# Reading a binder's interface on the toxin HigB-1

The target is the bacterial toxin HigB-1.

Target sequence: MLWVSIVSANCPLDVLRILLLPYLLMILNYADKKTEKFAKGQFVKAFQGFEDQAEKRLAILNAATSLNDLRSLPSNRLESLRGDRAGQYSIRINQQYRICFKWPEDQQGASDVEIVDYH

Starting binder sequence: SEEKEELRKRIEELRKEHEELKKEIVEMMREEGASEKEIEKFKEVADKVLERFIKGGNLISVRMILRLVLKMSSEDMAELIKEELEQ

Folding the sequences together gives this model.
């Protein structure tokens, strides 16, 4: 549980349900099963070795209220993609992996979220 | 200058929004059974994180700040702050 230690230092209660408040954004859906399983806390062999980095970046994506939020954190290295992924964006997990996603105009959360090998 | 005054007004707006959302989140934490220790820790971390982003000039939304405080471990938060504000 990535965030419990900040809030529940000495009394670990499940206050994480508060993160699903009616006014909070969340990832709308995933583009592949591996990313969806990983986001739900399941082990995914393909992501072995960088799980903590991926979890951190997914938490950032899930917390964002707009693309501007993501742009305002330089480590995201937010990019607007071209070619086969035109209309998508990416944020950096590490030198090899990124999270690709769409940001639908009528929604306040990322959709089609996918962890992608970028070399 | 006009640019400095505009920034000060934006920061004041962020602080006001932070206090309002923080109170709303605290109320929800109590409804879900959070202890007073958990609530005080949340307030402390939320205030510290906001001030570090303001000082660093990264004016992300208050709602995002508070979501991160609720979702990230203290280690991950410290790493994020270092990566974003010490570049």
């Amino acid at each position: 549980m990535l965030w419990v230690s900040i809030v529940s230092a000495n009394c670990p209660l499940d206050v994480l349900r508060i993160l699903l408040l009616p006014y909070l954004l969340m990832i709308l859906n995933y583009a592949d099963k591996k990313t969806e399983k990983f986001a739900k806390g399941q082990f995914v062999k393909a992501f072995q070795g960088f799980e903590d980095q991926a979890e951190k970046r997914l938490a950032i994506l899930n917390a964002a209220t707009s693309l501007n939020d993501l742009r305002s954190l330089p480590s995201n290295r937010l990019e607007s993609l071209r070619g086969d992924r035109a209309g998508q964006y990416s944020i950096r997990i590490n030198q090899q992996y990124r999270i690709c996603f769409k940001w639908p105009e009528d929604q306040q959360g990322a959709s089609d979220v996918e962890i992608v090998d970028y070399h | 200058s006009e640019e400095k005054e505009e920034l000060r007004k934006r920061i004041e707006e962020l602080r006001k929004e932070h206090e309002e959302l923080k109170k709303e989140i605290v109320e929800m934490m109590r409804e879900e059974g959070a202890s007073e220790k958990e609530i005080e820790k949340f307030k402390e971390v939320a205030d510290k994180v906001l001030e570090r982003f303001i000082k660093g000039g990264n004016l992300i939304s208050v709602r995002m700040i508070l979501r991160l405080v609720l979702k990230m471990s203290s280690e991950d938060m410290a790493e994020l702050i270092k990566e974003e504000l010490e570049q």

Every structure and every binding outcome below is computed by a model, not measured in an experiment.

## Helix 2 and the end of helix 3

Round 1 tries E38→Q on the binder's helix 2. The mutation is predicted to be harmless: the variant ranks level with the parent, which stays as it is. In the parent, E38 only grazes the target's V7. Q38 does much the same and comes near C11 as well. Glutamine is close to glutamate in size but carries no charge, so the even result suggests that a charge matters little at this spot. Small shifts appear elsewhere, with the binder's K71 now touching the target's L24 and R67 letting go of it.

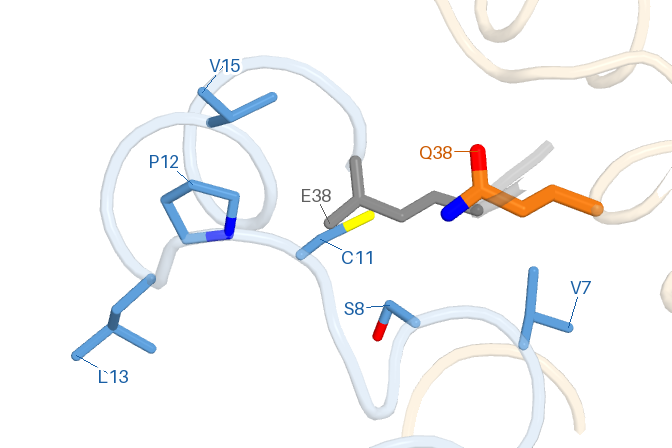
The E38→Q mutation, with the old side chain in gray, the new one in orange and the target's V7, S8, C11, P12, L13 and V15 in blue. Throughout, dashed lines are the polar contacts of just the one model drawn; only those that persist from model to model count as bonds in the text.

Round 2 takes up K71→E, near the end of the binder's helix 3. This one ranks higher, and E71 is part of the parent from here on. K71 has only a glancing contact with the target's A59 and N62, whereas E71 rests against W3 and A59. Other binder residues gain neighbors too: F42 meets V7, R67 meets M26 and S74 meets I6. The mutation reverses the charge, yet no new salt bridge or hydrogen bond appears at E71. The contacts therefore show a closer fit without explaining why a negative side chain should be preferred.

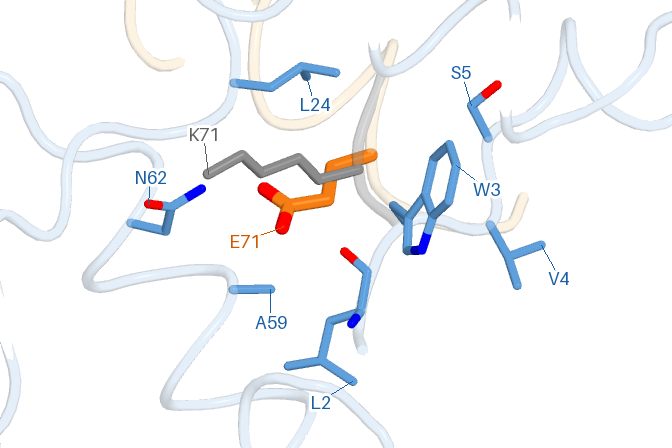
The K71→E mutation, drawn with the target's L2, W3, V4, S5, L24, A59 and N62.

## Around the target's Y23

Round 3 combines E24→D on helix 1 with R67→W on helix 3. The pair is predicted to be strongly harmful, and the parent is kept. In the parent, E24 hydrogen-bonds to the target's Y23. The side chain of R67 hydrogen-bonds to the backbone of Y23 and A63 while lying against Y23, M26 and A63. For the variant, the model cannot settle on a reliable placement, so there are no new contacts to read. Tryptophan's bulk may be hard to fit where arginine lay, but that is an inference, and the round cannot divide the blame between the two mutations.

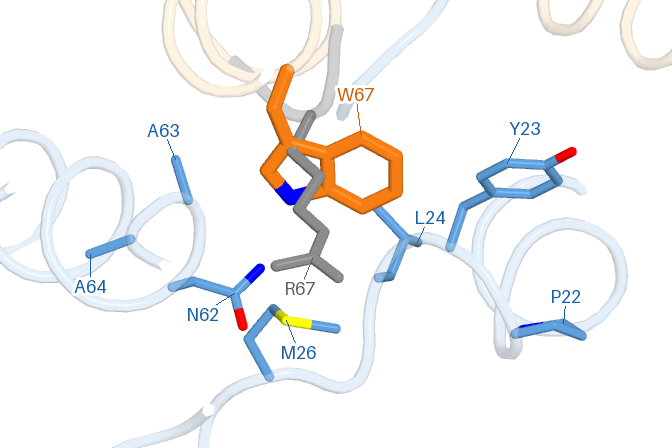
The R67→W mutation, drawn with the target's P22, Y23, L24, M26, N62, A63 and A64.

Round 4 makes R63→P + L70→M, both on helix 3. Together they are predicted to improve binding, and both enter the parent. R63, near the start of the helix, touches the target's Y23 and T65; P63 keeps only Y23. L70 touches L24, and its backbone hydrogen-bonds to S5. M70 gives up both contacts and reaches L16 and L20 instead. Nearby, the binder's L21 gains Y23 and N58 gains L73, while R67 loses M26 and S74 loses I6. Methionine's flexible, greasy side chain plausibly suits the leucines, but the gain belongs to the pair, since neither mutation is tested alone.

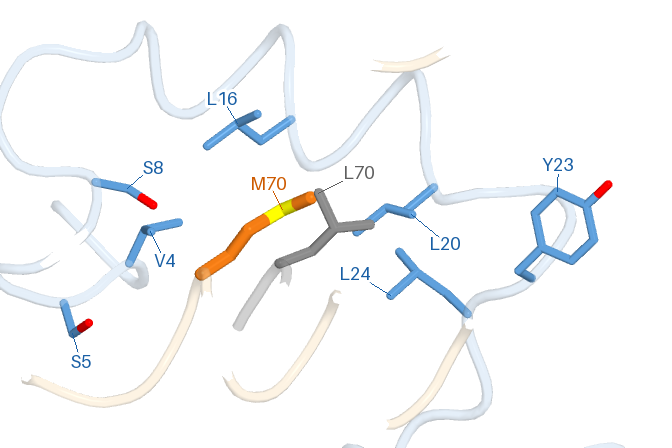
The L70→M mutation, drawn with the target's V4, S5, S8, L16, L20, Y23 and L24.

Round 5 returns to helix 1 with E24→Q. It neither helps nor hurts in the prediction, so the parent keeps E24. In this parent, E24 makes no more than a light contact with the target's Y23, and Q24 makes no lasting contact at all. The binder's L21 also loses Y23. With so little resting on E24, it is unsurprising that removing its charge changes nothing. This does not clear E24→D of blame in round 3, because aspartate is a different, shorter side chain.

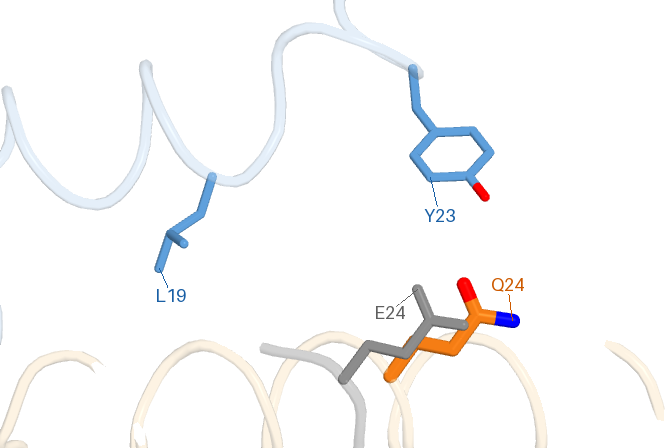
The E24→Q mutation, drawn with the target's L19 and Y23.

## The loop after helix 3, helix 1 and the tail

Round 6 moves to the loop that follows helix 3, with M72→F. The variant ranks higher than the parent and replaces it. M72 touches one target residue, I60. F72 covers I60 and also reaches K56 and A59. A likely reason is that the flat aromatic ring spreads over more of this patch than methionine does. The one recorded loss is the contact between the binder's L21 and the target's Y23.

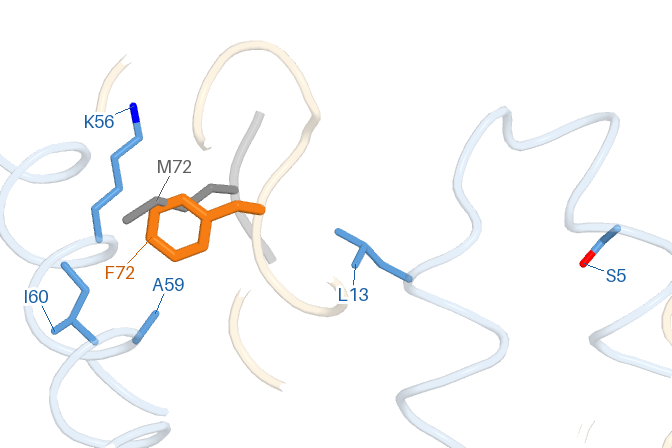
The M72→F mutation, drawn with the target's S5, L13, K56, A59 and I60.

Round 7 pairs M28→F on helix 1 with M70→L on helix 3. The result is a draw, and the parent stands. M28 touches the target's L19 and Y23; F28 keeps L19 and trades Y23 for I18. M70 touches R17, L20 and L24, while L70 holds only L20. The binder's N58 also loses L73. All four side chains are hydrophobic, which may be why the exchange costs so little. Still, a small gain at one position could be hiding a small loss at the other.

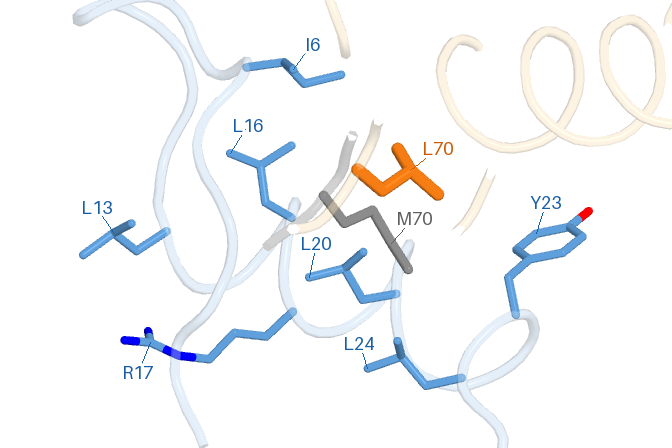
The M70→L mutation, drawn with the target's I6, L13, L16, R17, L20, Y23 and L24.

Round 8 changes H18→N on helix 1. Binding is predicted to be greatly impaired, and H18 stays in the parent. Neither H18 nor N18 has a steady contact with the target, yet the whole binder settles differently. N58 loses the target's L73, I60 loses S72, and S61 loses its hydrogen bond to T65. These losses lie far along the chain from position 18, and the contacts do not reveal how the mutation causes them.

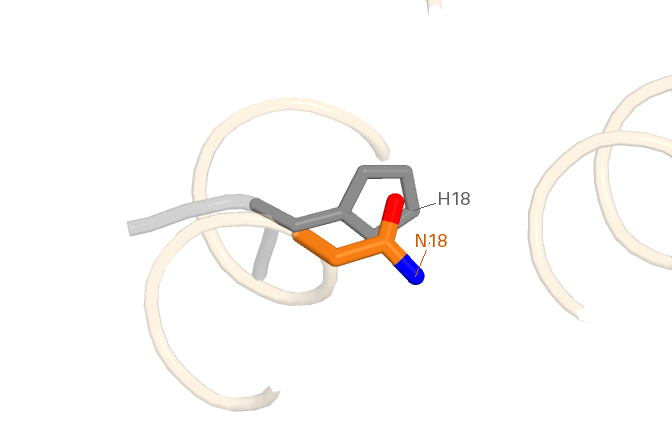
The H18→N mutation, with no target residue close enough to be drawn.

Round 9 looks at the binder's final residue, with Q87→I. The variant ranks lower, and the parent is unchanged. Q87 lies against the target's P74 and S75 and hydrogen-bonds to R77. I87 still meets P74 and S75 but has lost the bond to R77, and the binder's pose shifts. Isoleucine's side chain cannot hydrogen-bond, so the missing link to R77 is a reasonable suspect.

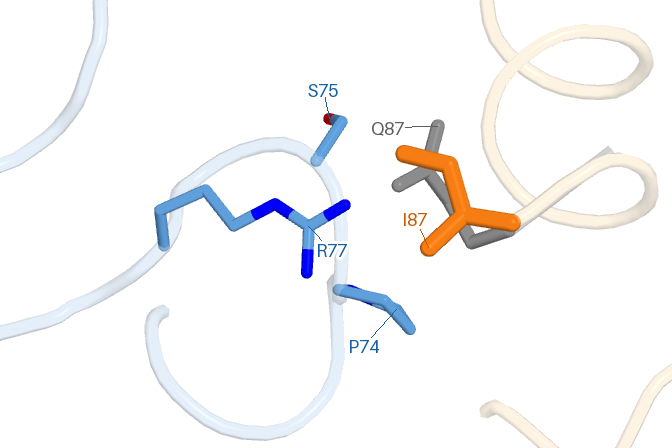
The Q87→I mutation, drawn with the target's P74, S75 and R77.

Round 10 tests E32→Q on helix 1. The mutation is predicted to be harmless, and E32 remains. Both side chains rest against the target's L19, and the binder's M28 picks up a contact with L20. Since L19 is uncharged, it seems reasonable that the neighbor's charge can go without penalty.

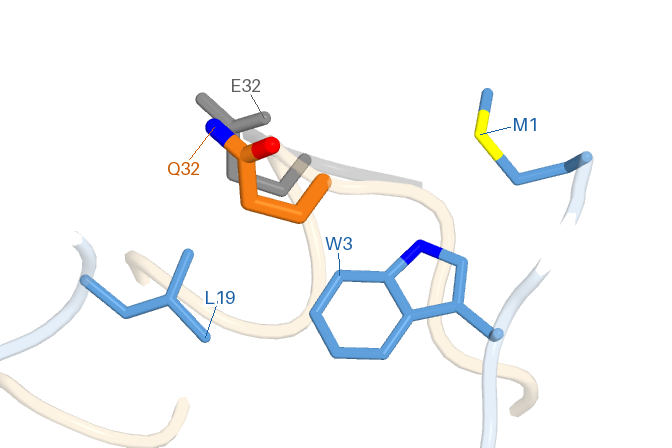
The E32→Q mutation, drawn with the target's M1, W3 and L19.

## The middle of helix 3

Round 11 puts a charge on helix 3 with M64→R. It ranks far lower than the parent, which keeps M64. In the parent, M64 nestles among the target's I60, A63, A64 and D69. With R64, the model finds no placement it can trust, so the new contacts are unknown. Three of those four neighbors are nonpolar, and a long, charged side chain is probably a poor match for them, even with the acidic D69 close by.

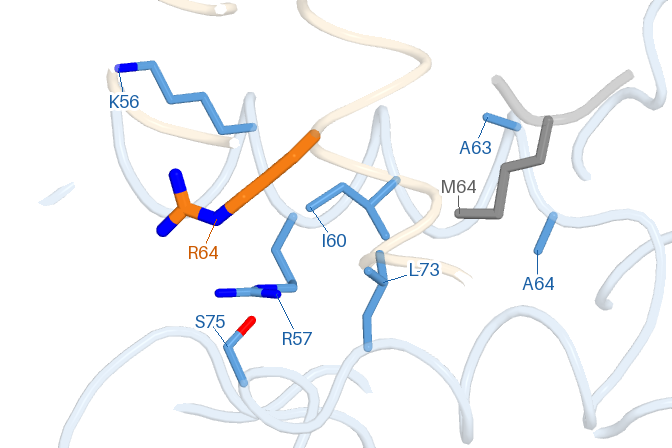
The M64→R mutation, with the variant laid onto the earlier design's pose and the target's K56, R57, I60, A63, A64, L73 and S75 drawn.

Round 12 revisits position 67 with R67→H. Predicted binding holds steady, and the parent retains R67. The arginine's side chain hydrogen-bonds to the backbone of the target's Y23 and A63 and touches both residues. H67 makes neither bond; it keeps its contact with A63 and adds L20 and L24. Meanwhile the binder's L21 gains Y23 and E32 loses L19. The new nonpolar contacts may make up for the lost bonds. It follows that losing those bonds is not enough to explain the steep drop seen with R67→W in round 3.

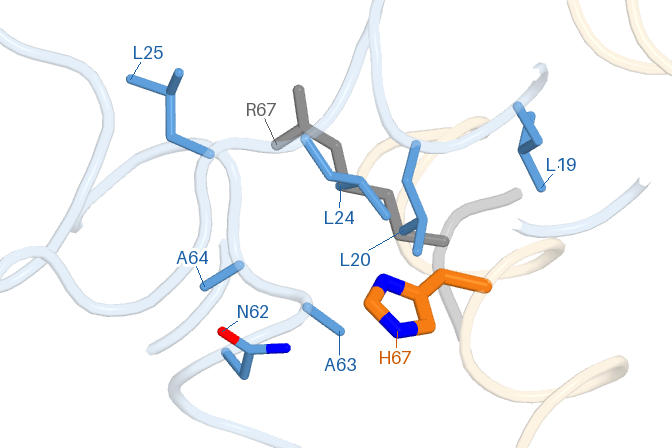
The R67→H mutation, drawn with the target's L19, L20, L24, L25, N62, A63 and A64.

## Position 72 and its surroundings

Round 13 enlarges the aromatic side chain in the loop after helix 3, with F72→W. The mutation is predicted to be harmful, and F72 stays. W72 touches the same three target residues as F72: K56, A59 and I60. The differences lie elsewhere, as the binder's N58 loses L73 and L80 loses I60. Tryptophan is larger than phenylalanine, and its extra bulk may push these neighbors away, though the contacts alone cannot prove it.

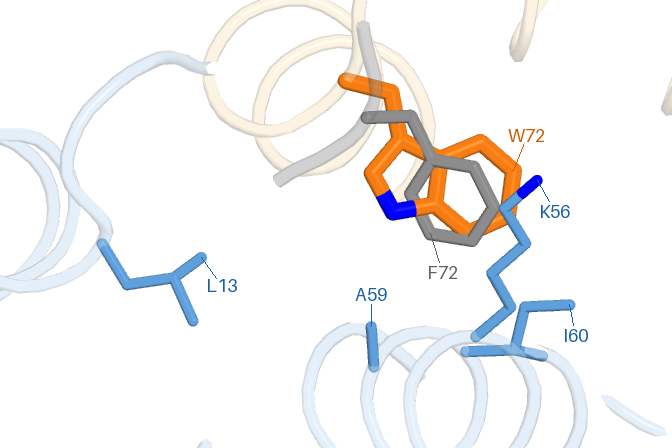
The F72→W mutation, drawn with the target's L13, K56, A59 and I60.

Round 14 repeats F72→W and adds M29→W on helix 1. The double mutant ranks lower than the parent, which is retained. W72 again sits on K56, A59 and I60. M29 merely skims the target's L19, and W29 has no steady contact. The pose shifts: the binder's R67 gains a hydrogen bond to the backbone of N62, but E32 loses L19, N58 loses L73 and S61 loses its bond to T65. As F72→W is already harmful by itself, the round shows only that M29→W does not rescue it.

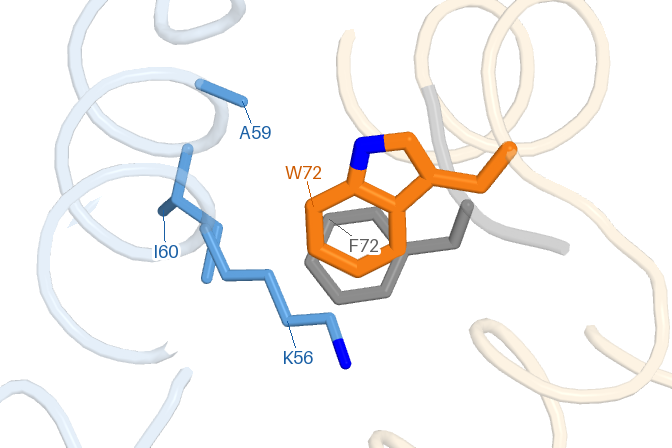
The F72→W mutation in the double mutant, with the old binder laid onto the new pose and the target's K56, A59 and I60 drawn.

## Helices 1, 2 and 4 and their loops

Round 15 changes A34→I in the loop between helices 1 and 2. The outcome is flat, and A34 is kept. Neither side chain has a steady contact with the target, which fits the lack of any effect.

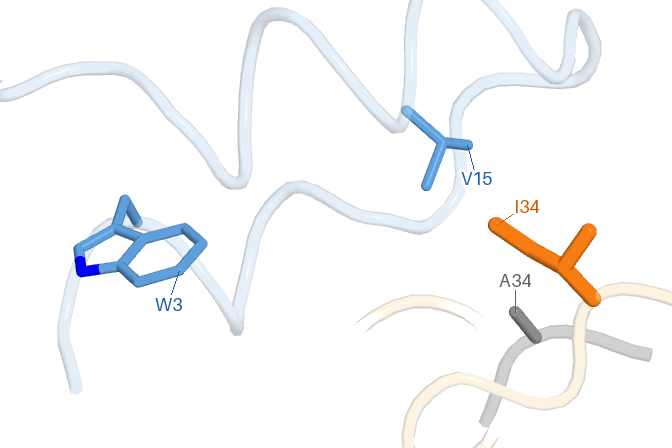
The A34→I mutation, drawn with the target's W3 and V15.

Round 16 joins E38→W on helix 2 to S73→I in the loop before helix 4. The combination is predicted to impair binding severely, and the parent holds. Neither E38 nor S73 has a steady contact with the target in the parent, and the variant's placement is too uncertain to read. The contacts therefore leave the drop unexplained. E38→Q was harmless in round 1, but this round cannot say whether W38, I73 or the two together do the damage.

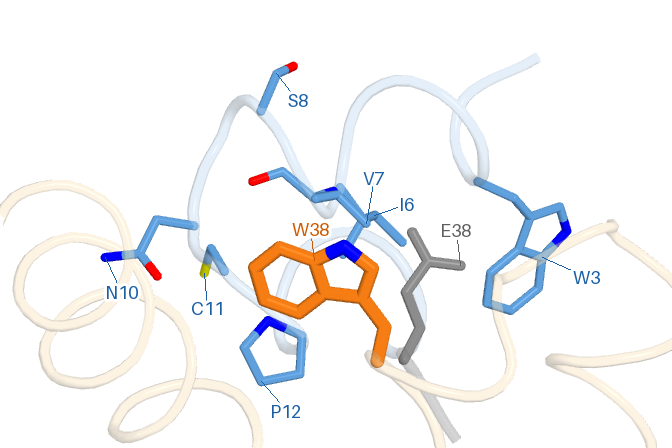
The E38→W mutation, with the variant laid onto the earlier design's pose and the target's W3, I6, V7, S8, N10, C11 and P12 drawn.

Round 17 makes position 32 hydrophobic with E32→L. It ranks on a par with the parent, so E32 stays. L32 keeps the target's L19 and adds V15 and L16, while the binder's M28 swaps L19 for L20. Greasy contacts of this kind would usually be expected to help, but here they bring no predicted gain. The shift at M28 may offset part of it.

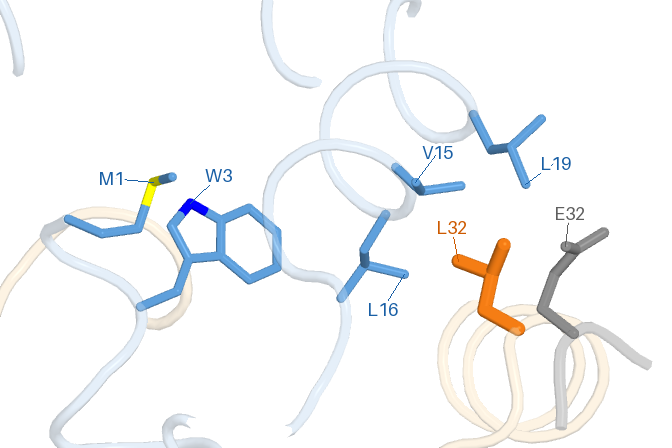
The E32→L mutation, drawn with the target's M1, W3, V15, L16 and L19.

Round 18 combines S73→R with E84→Q on helix 4. Together they rank far lower, and the parent is left untouched. Position 73 has no steady target contact before or after. E84 touches the target's L73 and S75, and its side chain hydrogen-bonds to both the side chain and the backbone of S75. Q84 still bonds to S75 and adds R57 and I60, but it loses L73. The pose moves, and contacts vanish elsewhere: N58 with L73, M70 with L20, and F72 with I60. Loss of the glutamate's negative charge near R57 may contribute, but S73→R could equally be responsible.

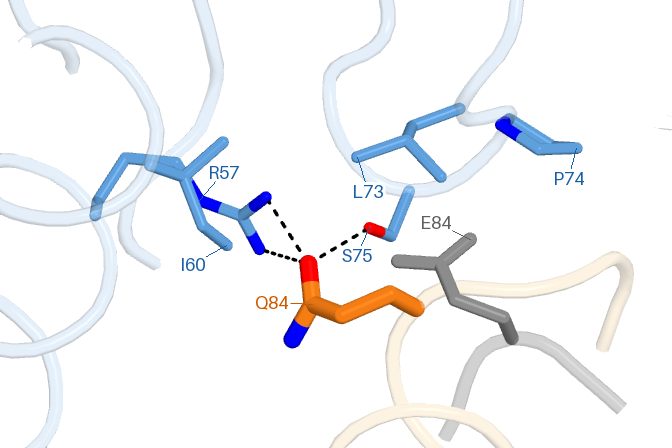
The E84→Q mutation, drawn with the target's R57, I60, L73, P74 and S75.

The best design is thus the parent set in round 6, which carries K71→E, R63→P, L70→M and M72→F. It ranks far higher than the starting binder, and its interface is predicted with confidence.

Final binder sequence: SEEKEELRKRIEELRKEHEELKKEIVEMMREEGASEKEIEKFKEVADKVLERFIKGGNLISVPMILRLVMEFSSEDMAELIKEELEQ

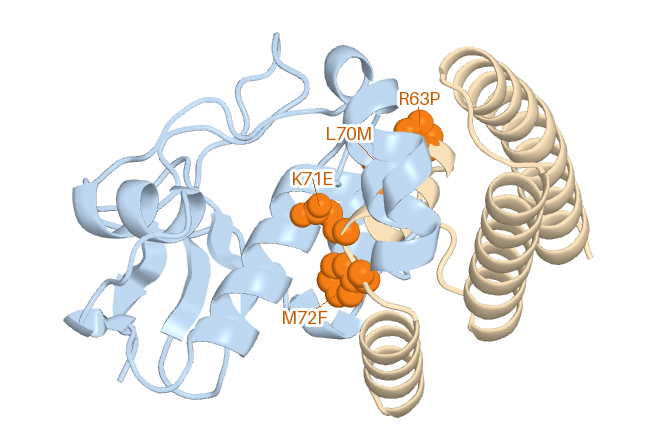
The whole final complex, with the target in pale blue, the binder in pale orange and the side chains that differ from the start shown as orange spheres.

## What this target wants from a binder

The predictions favor a nonpolar center. The binder's M64 and L68 sit against the target's I60 and A63, and replacing M64 with arginine is heavily penalized. At position 72, phenylalanine beats both methionine and tryptophan, so an aromatic side chain of middling size looks best over K56, A59 and I60. At position 70, methionine and leucine both seem workable against L20, although each was tested only alongside another mutation.

Around this center, polar side chains have specific partners. The binder's S61 hydrogen-bonds to T65 and D69, N58 to the backbone of S72, and E84 to S75. D76 and E79 pair with the basic K56, and E83 with R57. Acidic side chains are a sensible choice here, though none of these salt bridges was tested directly. At the tail, Q87 is worth keeping for its bond to R77. Position 67 accepts arginine or histidine; tryptophan there is a risk, known only from a double mutation.

Other positions are more forgiving. Position 32 tolerates glutamate, glutamine or leucine, and E24→Q and A34→I are also neutral. Glutamate at position 71 is favored over lysine, for reasons the contacts leave open. Distance from the target is no guarantee of safety, however: H18 touches nothing, yet changing it to asparagine is predicted to be very costly. Changes at S73 deserve caution too, since both pairs that included one fell sharply, even if neither proves that S73 was the cause.